The target is ketohydroxyglutarate aldolase from Arthrobacter.

Target sequence: MNFTVTVQDSHRSEIQDVAERLRARGLEVDRVLEAVGMITGSAPEDRQAELEAVDGVSSVDGEVRFLLPPPDSDIQ

Starting antibody Fv, with heavy (H:) and light (L:) chains each numbered sequentially: VH: EVQLLESGGGLVQPGGSLRLSCAASGFAFRFNRMSWVRQAPGKGLEWVSAIRGYDGKTYYADSVKGRFTISRDNSKNTLYLQMNSLRAEDTAVYYCAKFQDDSAYWGQGTLVTVSS VL: DIQMTQSPSSLSASVGDRVTITCRASQSIRDFLNWYQQKPGKAPKLLIYAASTLLSGVPSRFSGSGSGTDFTLTISSLQPEDFATYYCQQNYNKEPLTFGQGTKVEIK

The predicted pose of the binder on its target:
Amino acid sequence: MNFTVTVQDSHRSEIQDVAERLRARGLEVDRVLEAVGMITGSAPEDRQAELEAVDGVSSVDGEVRFLLPPPDSDIQ
Amino acid sequence: EVQLLESGGGLVQPGGSLRLSCAASGFAFRFNRMSWVRQAPGKGLEWVSAIRGYDGKTYYADSVKGRFTISRDNSKNTLYLQMNSLRAEDTAVYYCAKFQDDSAYWGQGTLVTVSS
Amino acid sequence: DIQMTQSPSSLSASVGDRVTITCRASQSIRDFLNWYQQKPGKAPKLLIYAASTLLSGVPSRFSGSGSGTDFTLTISSLQPEDFATYYCQQNYNKEPLTFGQGTKVEIK
């Protein structure tokens, strides 16, 4: 399942630390977007609550599927 | 604000050695991947080396493997490139860089000239 | 390693022209494609990440498109300050990050 993690404004300058904590919780990090304060990646769906509990995380949003993705998408 | 300042460039004879330094500030240095990118006069950009923040793993372009060593001192927020067995084709401006998926920060570069 | 091939290597155009630069990856890189502008004596400046997303402060005449292997940078109306060399860069594999060979844009 794909997740978008919003980083707390207070931790945005340390977003790589937050990414390391998320990796330790099983997030396979895809992008670290420092300018917008977001981290994207994938993990089993049952990890969402654990990812939300990570220090520096404001919210975790799962991907909602409503369209057939392009051929180059990794989402199913 | 992110700032990167390279130093240690200069003129060196073939077979010689130099150590480049990059002083970093304005971000959590110890967890950030740091990179060296070079540009020969009038040529394009060439990735040289990187060091990861979280596990310190190092990577090198084939053209420099075995001759160059990237390292970091997290207590001084400083990135290094030890360049040994220098060749004329290593002549370039060397940039220290911090790459994120949505941003890139570069130093001003330091010139290395390898000439007899 | 992922090879990046830019076309053309150089071009000349007039102020107001539409300019198109292409970049091809040797394998799919999804949308992990960045565009840089470099002026003489300066470090490169990131313009576009994720193939099409402009950085804050980049003029809207710049646009990027593509995914997979084929990518395009477009300048809709060339300005005198756009005289520079442009590089694409993939960041799908981060070690190594690889750059295209560059496209020099000259104003007639």

All structures and binding outcomes here come from a model, and none has been measured.

Q: H:Tyr54 in CDR-H2 rests against target Glu20, while H:Gln100 in CDR-H3 hydrogen-bonds to target Gln16 and touches Glu34. What follows from changing H:tyrosine 54 to glycine and H:glutamine 100 to serine?

A: Predicted binding is stronger, and this mutant becomes the parent, the best design so far. H:Gly54 makes no steady contact, and H:Ser100 keeps only Glu34. Smaller side chains may ease the fit, but neither substitution can be credited alone.

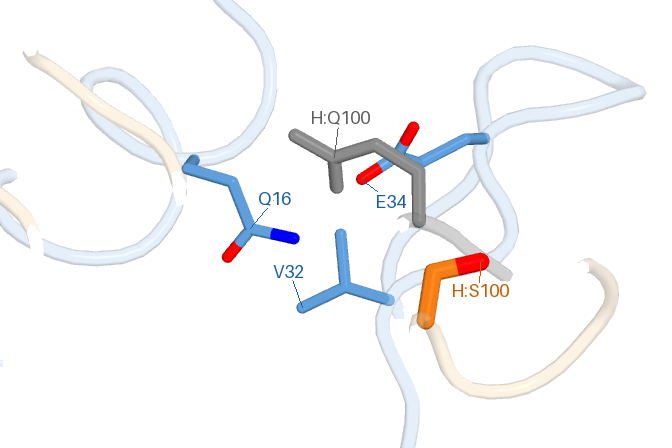
H:glutamine 100 to serine near target Gln16, Val32 and Glu34, with the old side chain gray, the new one orange and target residues blue. Dashes in these pictures mark polar contacts in a single prediction; the description keeps to bonds found in a majority of the models.

Q: H:Phe31 in CDR-H1 lies against Gln16 and Asp17 of the target's helix. How does H:phenylalanine 31 to leucine fare?

A: Predicted binding is much weaker, so the parent stands. Leucine reaches the same residues, but its branched side chain probably covers the helix less well than a flat ring.

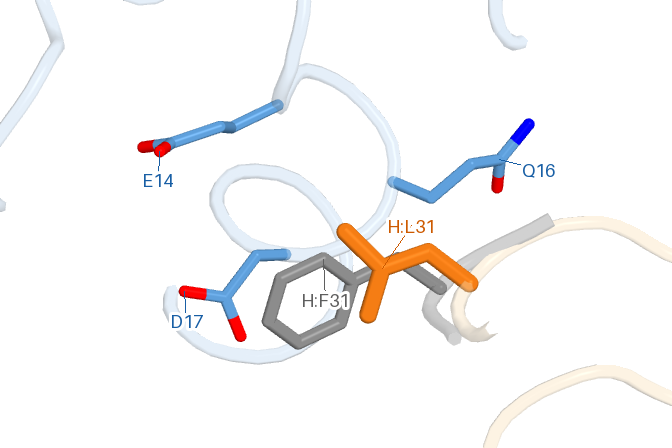
H:phenylalanine 31 to leucine beside target Glu14, Gln16 and Asp17.

Q: H:Ala28, also in CDR-H1, touches Glu14 in a target loop. What does H:alanine 28 to serine do?

A: The substitution makes predicted binding stronger and is kept. Serine still touches Glu14, hydrogen-bonds to target Asp17 and pairs backbone to backbone with target Ser13. Elsewhere, H:Asp101 gains a backbone hydrogen bond with target Val32. A small hydroxyl donor plausibly suits this acidic patch.

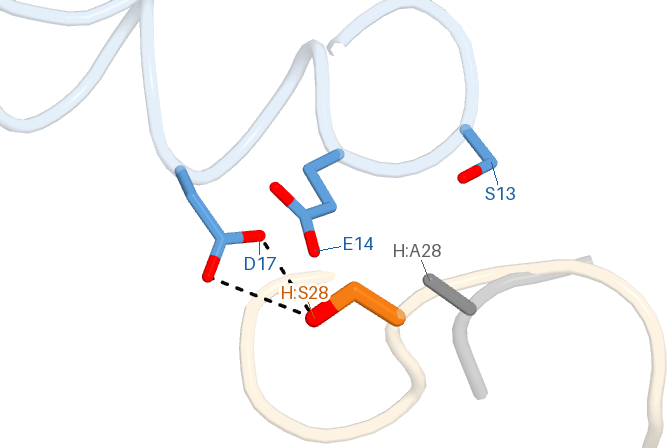
H:alanine 28 to serine beside target Ser13, Glu14 and Asp17.

Q: H:Ser28 now engages target Ser13, Glu14 and Asp17, and L:Phe32 in CDR-L1 leans on target Arg31. What about H:serine 28 to glycine with L:phenylalanine 32 to aspartate?

A: The pair gives weaker predicted binding and is dropped. L:Asp32 forms a salt bridge with Arg31, but H:Gly28 retains only the backbone bond to Ser13. The new charge pair may not repay the lost hydroxyl and ring.

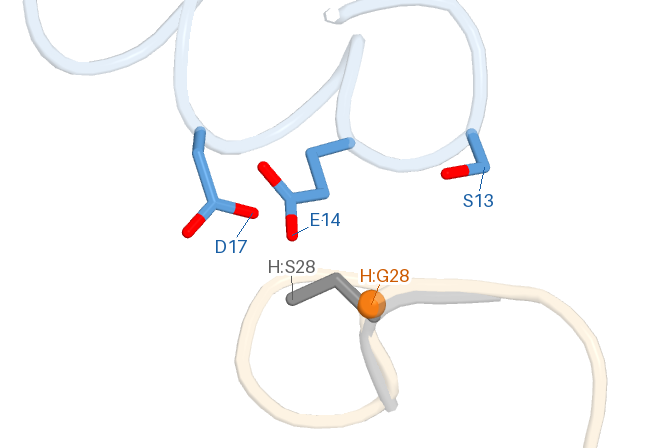
H:serine 28 to glycine beside target Ser13, Glu14 and Asp17.

Q: L:Pro96 in CDR-L3 has no steady contact with the target. Does L:proline 96 to alanine matter?

A: Predicted binding is essentially unchanged, and the parent stays. Alanine makes no lasting contact either, and the loop appears to tolerate losing proline's rigidity.

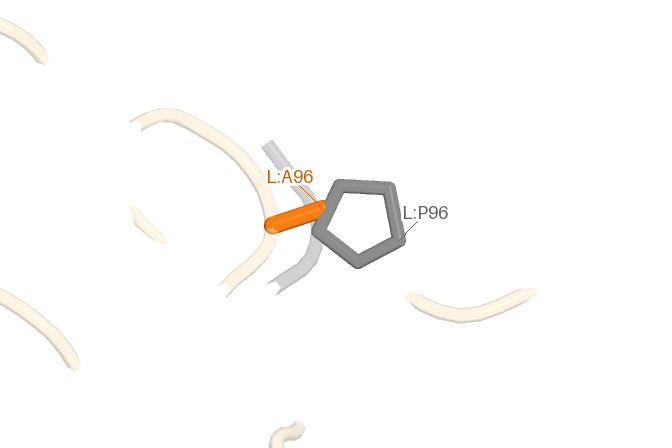
L:proline 96 to alanine, with the parent overlaid on the mutant's pose and no target residue close enough to draw.

Q: L:Thr53 in CDR-L2 also lacks a steady target contact. What comes of L:threonine 53 to tyrosine?

A: Stronger predicted binding makes this the new parent. Tyrosine finds no stable partner on the target, so the contacts do not explain the gain.

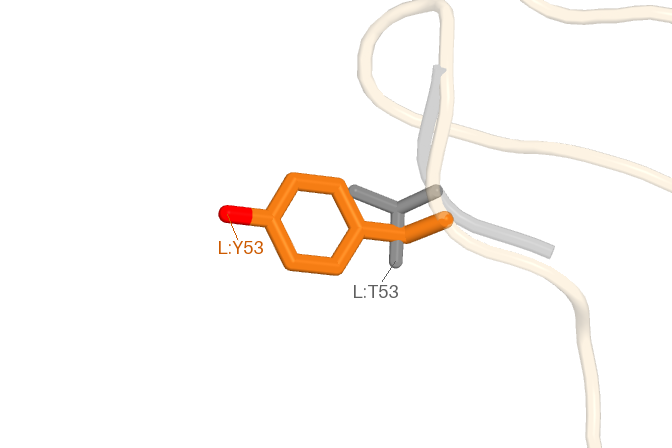
L:threonine 53 to tyrosine, with no target residue close enough to draw.

Q: H:Asn32 in CDR-H1 sits against target Gln16. What is the effect of H:asparagine 32 to glutamine?

A: Predicted binding is stronger, and the substitution carries forward. The partner is still Gln16. The extra methylene may let the amide settle against it more comfortably, though no new contact appears.

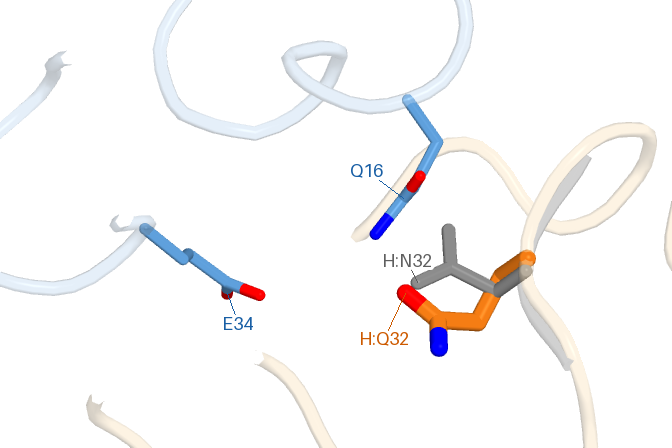
H:asparagine 32 to glutamine near target Gln16 and Glu34.

Q: H:Asp102 in CDR-H3 nestles against target Leu33 and Ala35 and hydrogen-bonds to the backbone of Glu34, Ala35 and Val36. What happens with H:aspartate 102 to leucine?

A: Predicted binding becomes far weaker, and the parent is retained. The model finds no reliable placement for the mutant. A carboxylate can accept hydrogen bonds from a loop's backbone NH groups, whereas leucine cannot, so an anchor is probably lost.

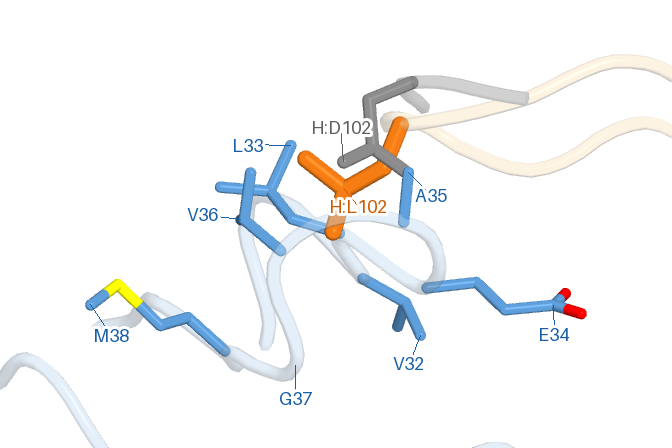
H:aspartate 102 to leucine, overlaid on the parent's pose, beside target Val32 through Met38.

Q: In the current parent, H:Phe31 spans target Gln16, Asp17 and Glu20. How does H:phenylalanine 31 to glutamine compare?

A: The mutant is set aside, with weaker predicted binding. Glutamine touches the same helix residues. Since both a polar and an aliphatic replacement fall short, the ring's broad, rigid face seems to be what counts.

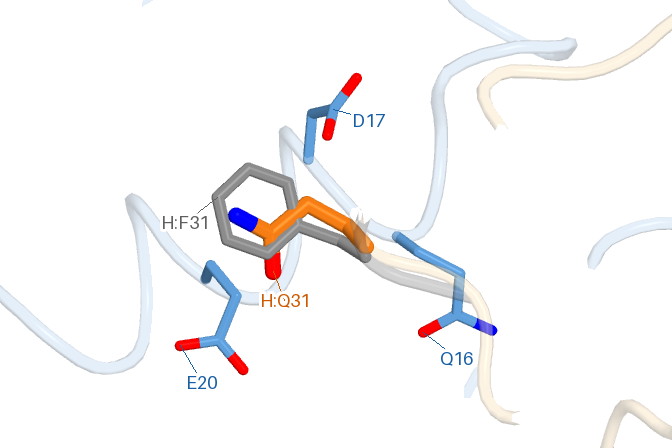
H:phenylalanine 31 to glutamine, with the parent overlaid on the mutant's pose, beside target Gln16, Asp17 and Glu20.

Q: L:Arg30 in CDR-L1 forms a salt bridge with target Asp30 but lies near the like charge of target Arg31. What does L:arginine 30 to tyrosine bring?

A: It brings weaker predicted binding and is not kept. Tyrosine holds no steady contact, and the antibody shifts on the target. The salt bridge apparently outweighs any repulsion from Arg31.

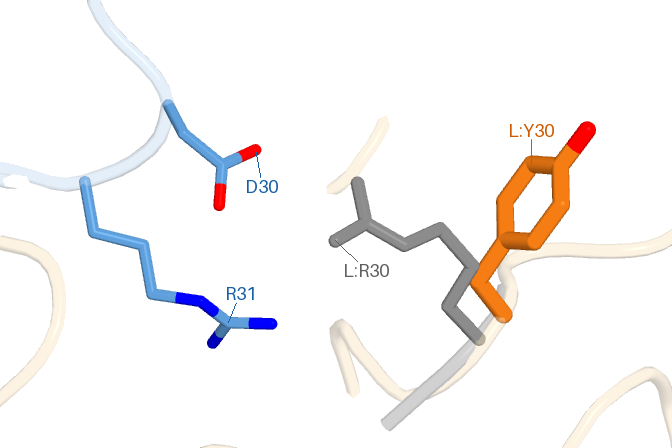
L:arginine 30 to tyrosine near target Asp30 and Arg31.

Q: H:Asp102 grips the target backbone from Glu34 to Val36, while its neighbor H:Ser103 only grazes Glu34. What about H:aspartate 102 to tryptophan with H:serine 103 to histidine?

A: Predicted binding is much weaker, leaving the parent in place. No dependable binding pose emerges. Lost hydrogen bonds and added bulk could both contribute, and this mutant cannot separate the two substitutions.

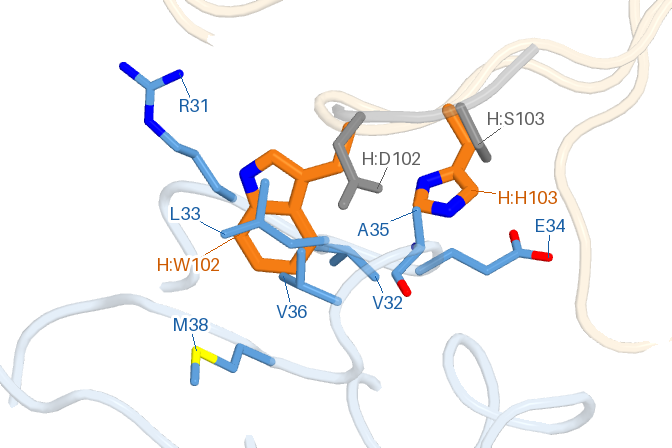
H:aspartate 102 to tryptophan and H:serine 103 to histidine, overlaid on the parent's pose, beside target Arg31 through Val36 and Met38.

Q: With H:Asp102 bonded to that same target loop, what does H:aspartate 102 to tryptophan do alone?

A: Again predicted binding is far weaker, and the mutant is discarded. Its placement is uncertain too, so tryptophan suffices without the histidine. Like leucine, it lacks the carboxylate that the loop seems to require.

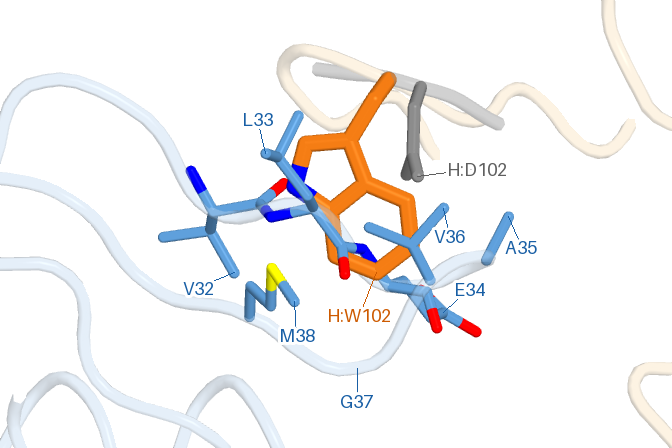
H:aspartate 102 to tryptophan, overlaid on the parent's pose, beside target Val32 through Met38.

Q: H:Ser100 brushes target Val32 and Glu34, and L:Arg30 pairs with target Asp30. What results from H:serine 100 to alanine plus L:arginine 30 to aspartate?

A: The result is much weaker predicted binding, so neither is adopted. H:Ala100 rests on Glu34 and H:Ser103 gains a hydrogen bond to it, but L:Asp30 has no steady contact. Replacing the salt bridge with an acid near an acid is the likely cost, consistent with the tyrosine mutant, though the alanine may contribute.

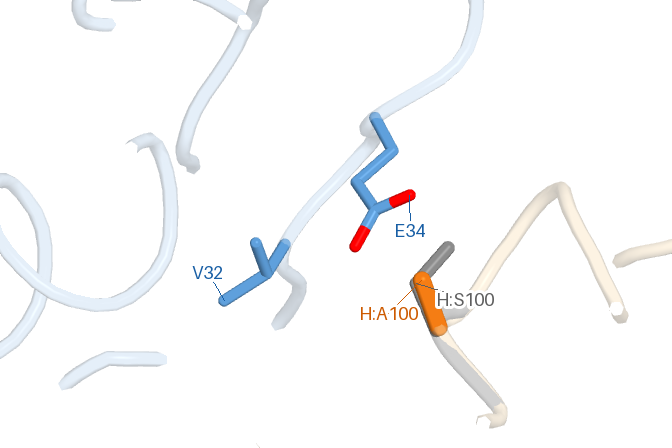
H:serine 100 to alanine, with the parent overlaid on the mutant's pose, near target Val32 and Glu34.

Q: H:Ser103 in CDR-H3 makes only glancing contact with target Glu34. What follows from H:serine 103 to glycine?

A: Predicted binding is far weaker, and the parent remains. The contact disappears and the pose moves. So light a touch hardly explains the loss, but glycine may loosen the loop that presents H:Asp102.

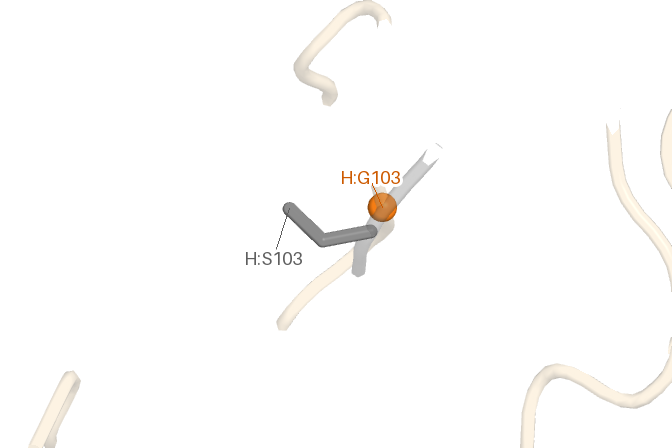
H:serine 103 to glycine, with the parent overlaid on the mutant's pose and no target residue close enough to draw.

Q: In CDR-H3, H:Asp101 lies against target Arg31 and hydrogen-bonds to the backbone of Val32, while H:Tyr105 skims Glu34. How do H:aspartate 101 to threonine and H:tyrosine 105 to aspartate fare together?

A: With much weaker predicted binding, the pair is rejected. The model cannot settle on a pose. Threonine may disturb the bonding to the target's strand, and H:Asp105 may repel Glu34, but their shares are unknown.

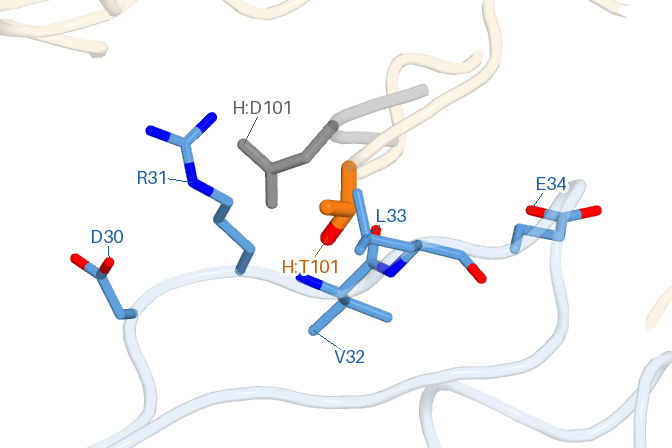
H:aspartate 101 to threonine, overlaid on the parent's pose, beside target Asp30 through Glu34.

Q: H:Ser28 meets target Ser13, Glu14 and Asp17, and L:Phe32 meets target Arg31. What is the effect of H:serine 28 to glutamate with L:phenylalanine 32 to tyrosine?

A: Predicted binding is far weaker, and the parent is kept. No trustworthy pose is found. A glutamate beside acidic Glu14 and Asp17 is the likelier cause, although the tyrosine is not tested alone.

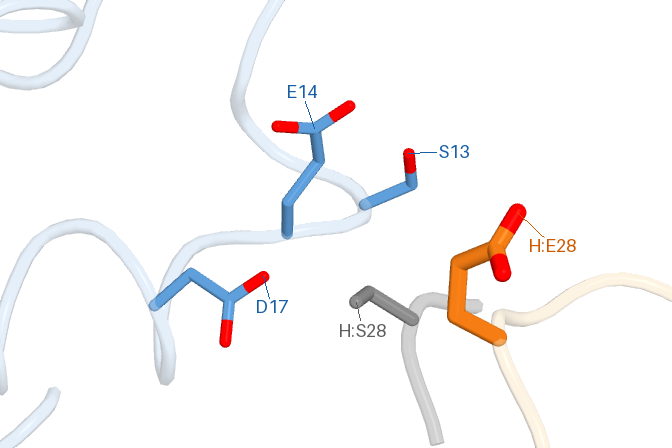
H:serine 28 to glutamate beside target Ser13, Glu14 and Asp17.

The best design overall carries H:alanine 28 to serine, H:asparagine 32 to glutamine, H:tyrosine 54 to glycine, H:glutamine 100 to serine and L:threonine 53 to tyrosine. Its predicted binding is much stronger than the starting antibody's, and its interface is modelled with confidence.

Final sequences: VH: EVQLLESGGGLVQPGGSLRLSCAASGFSFRFQRMSWVRQAPGKGLEWVSAIRGGDGKTYYADSVKGRFTISRDNSKNTLYLQMNSLRAEDTAVYYCAKFSDDSAYWGQGTLVTVSS VL: DIQMTQSPSSLSASVGDRVTITCRASQSIRDFLNWYQQKPGKAPKLLIYAASYLLSGVPSRFSGSGSGTDFTLTISSLQPEDFATYYCQQNYNKEPLTFGQGTKVEIK

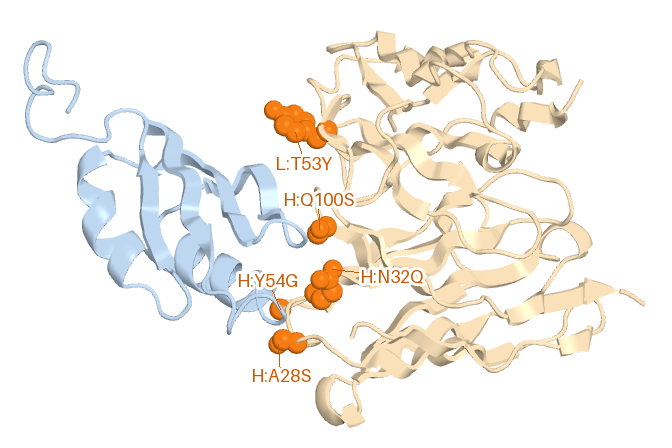
The final complex, with the target pale blue, the antibody pale orange and side chains that differ from the start as orange spheres.

Against this target, the predictions favor aspartates at H:101 and H:102 to bond with the target backbone from Val32 to Val36, with serine kept at H:103. Along the target's helix, they favor a small hydroxyl at H:28, an aromatic ring at H:31 and glutamine at H:32.

Complementary charges complete the modelled interface: L:Arg30 pairs with target Asp30, L:Asp31 with target Arg31, and H:Lys98 with target Glu34. L:Phe32 rests on target Arg31 and framework L:Tyr49 on target Leu33. Of these positions, only L:30 is tested alone.

The predictions argue against hydrophobic replacements at H:102, glycine at H:103, and giving up the ring at H:31 or the positive charge at L:30. Less certainly, since the evidence comes from paired substitutions, they discourage placing acids beside the target's acidic residues.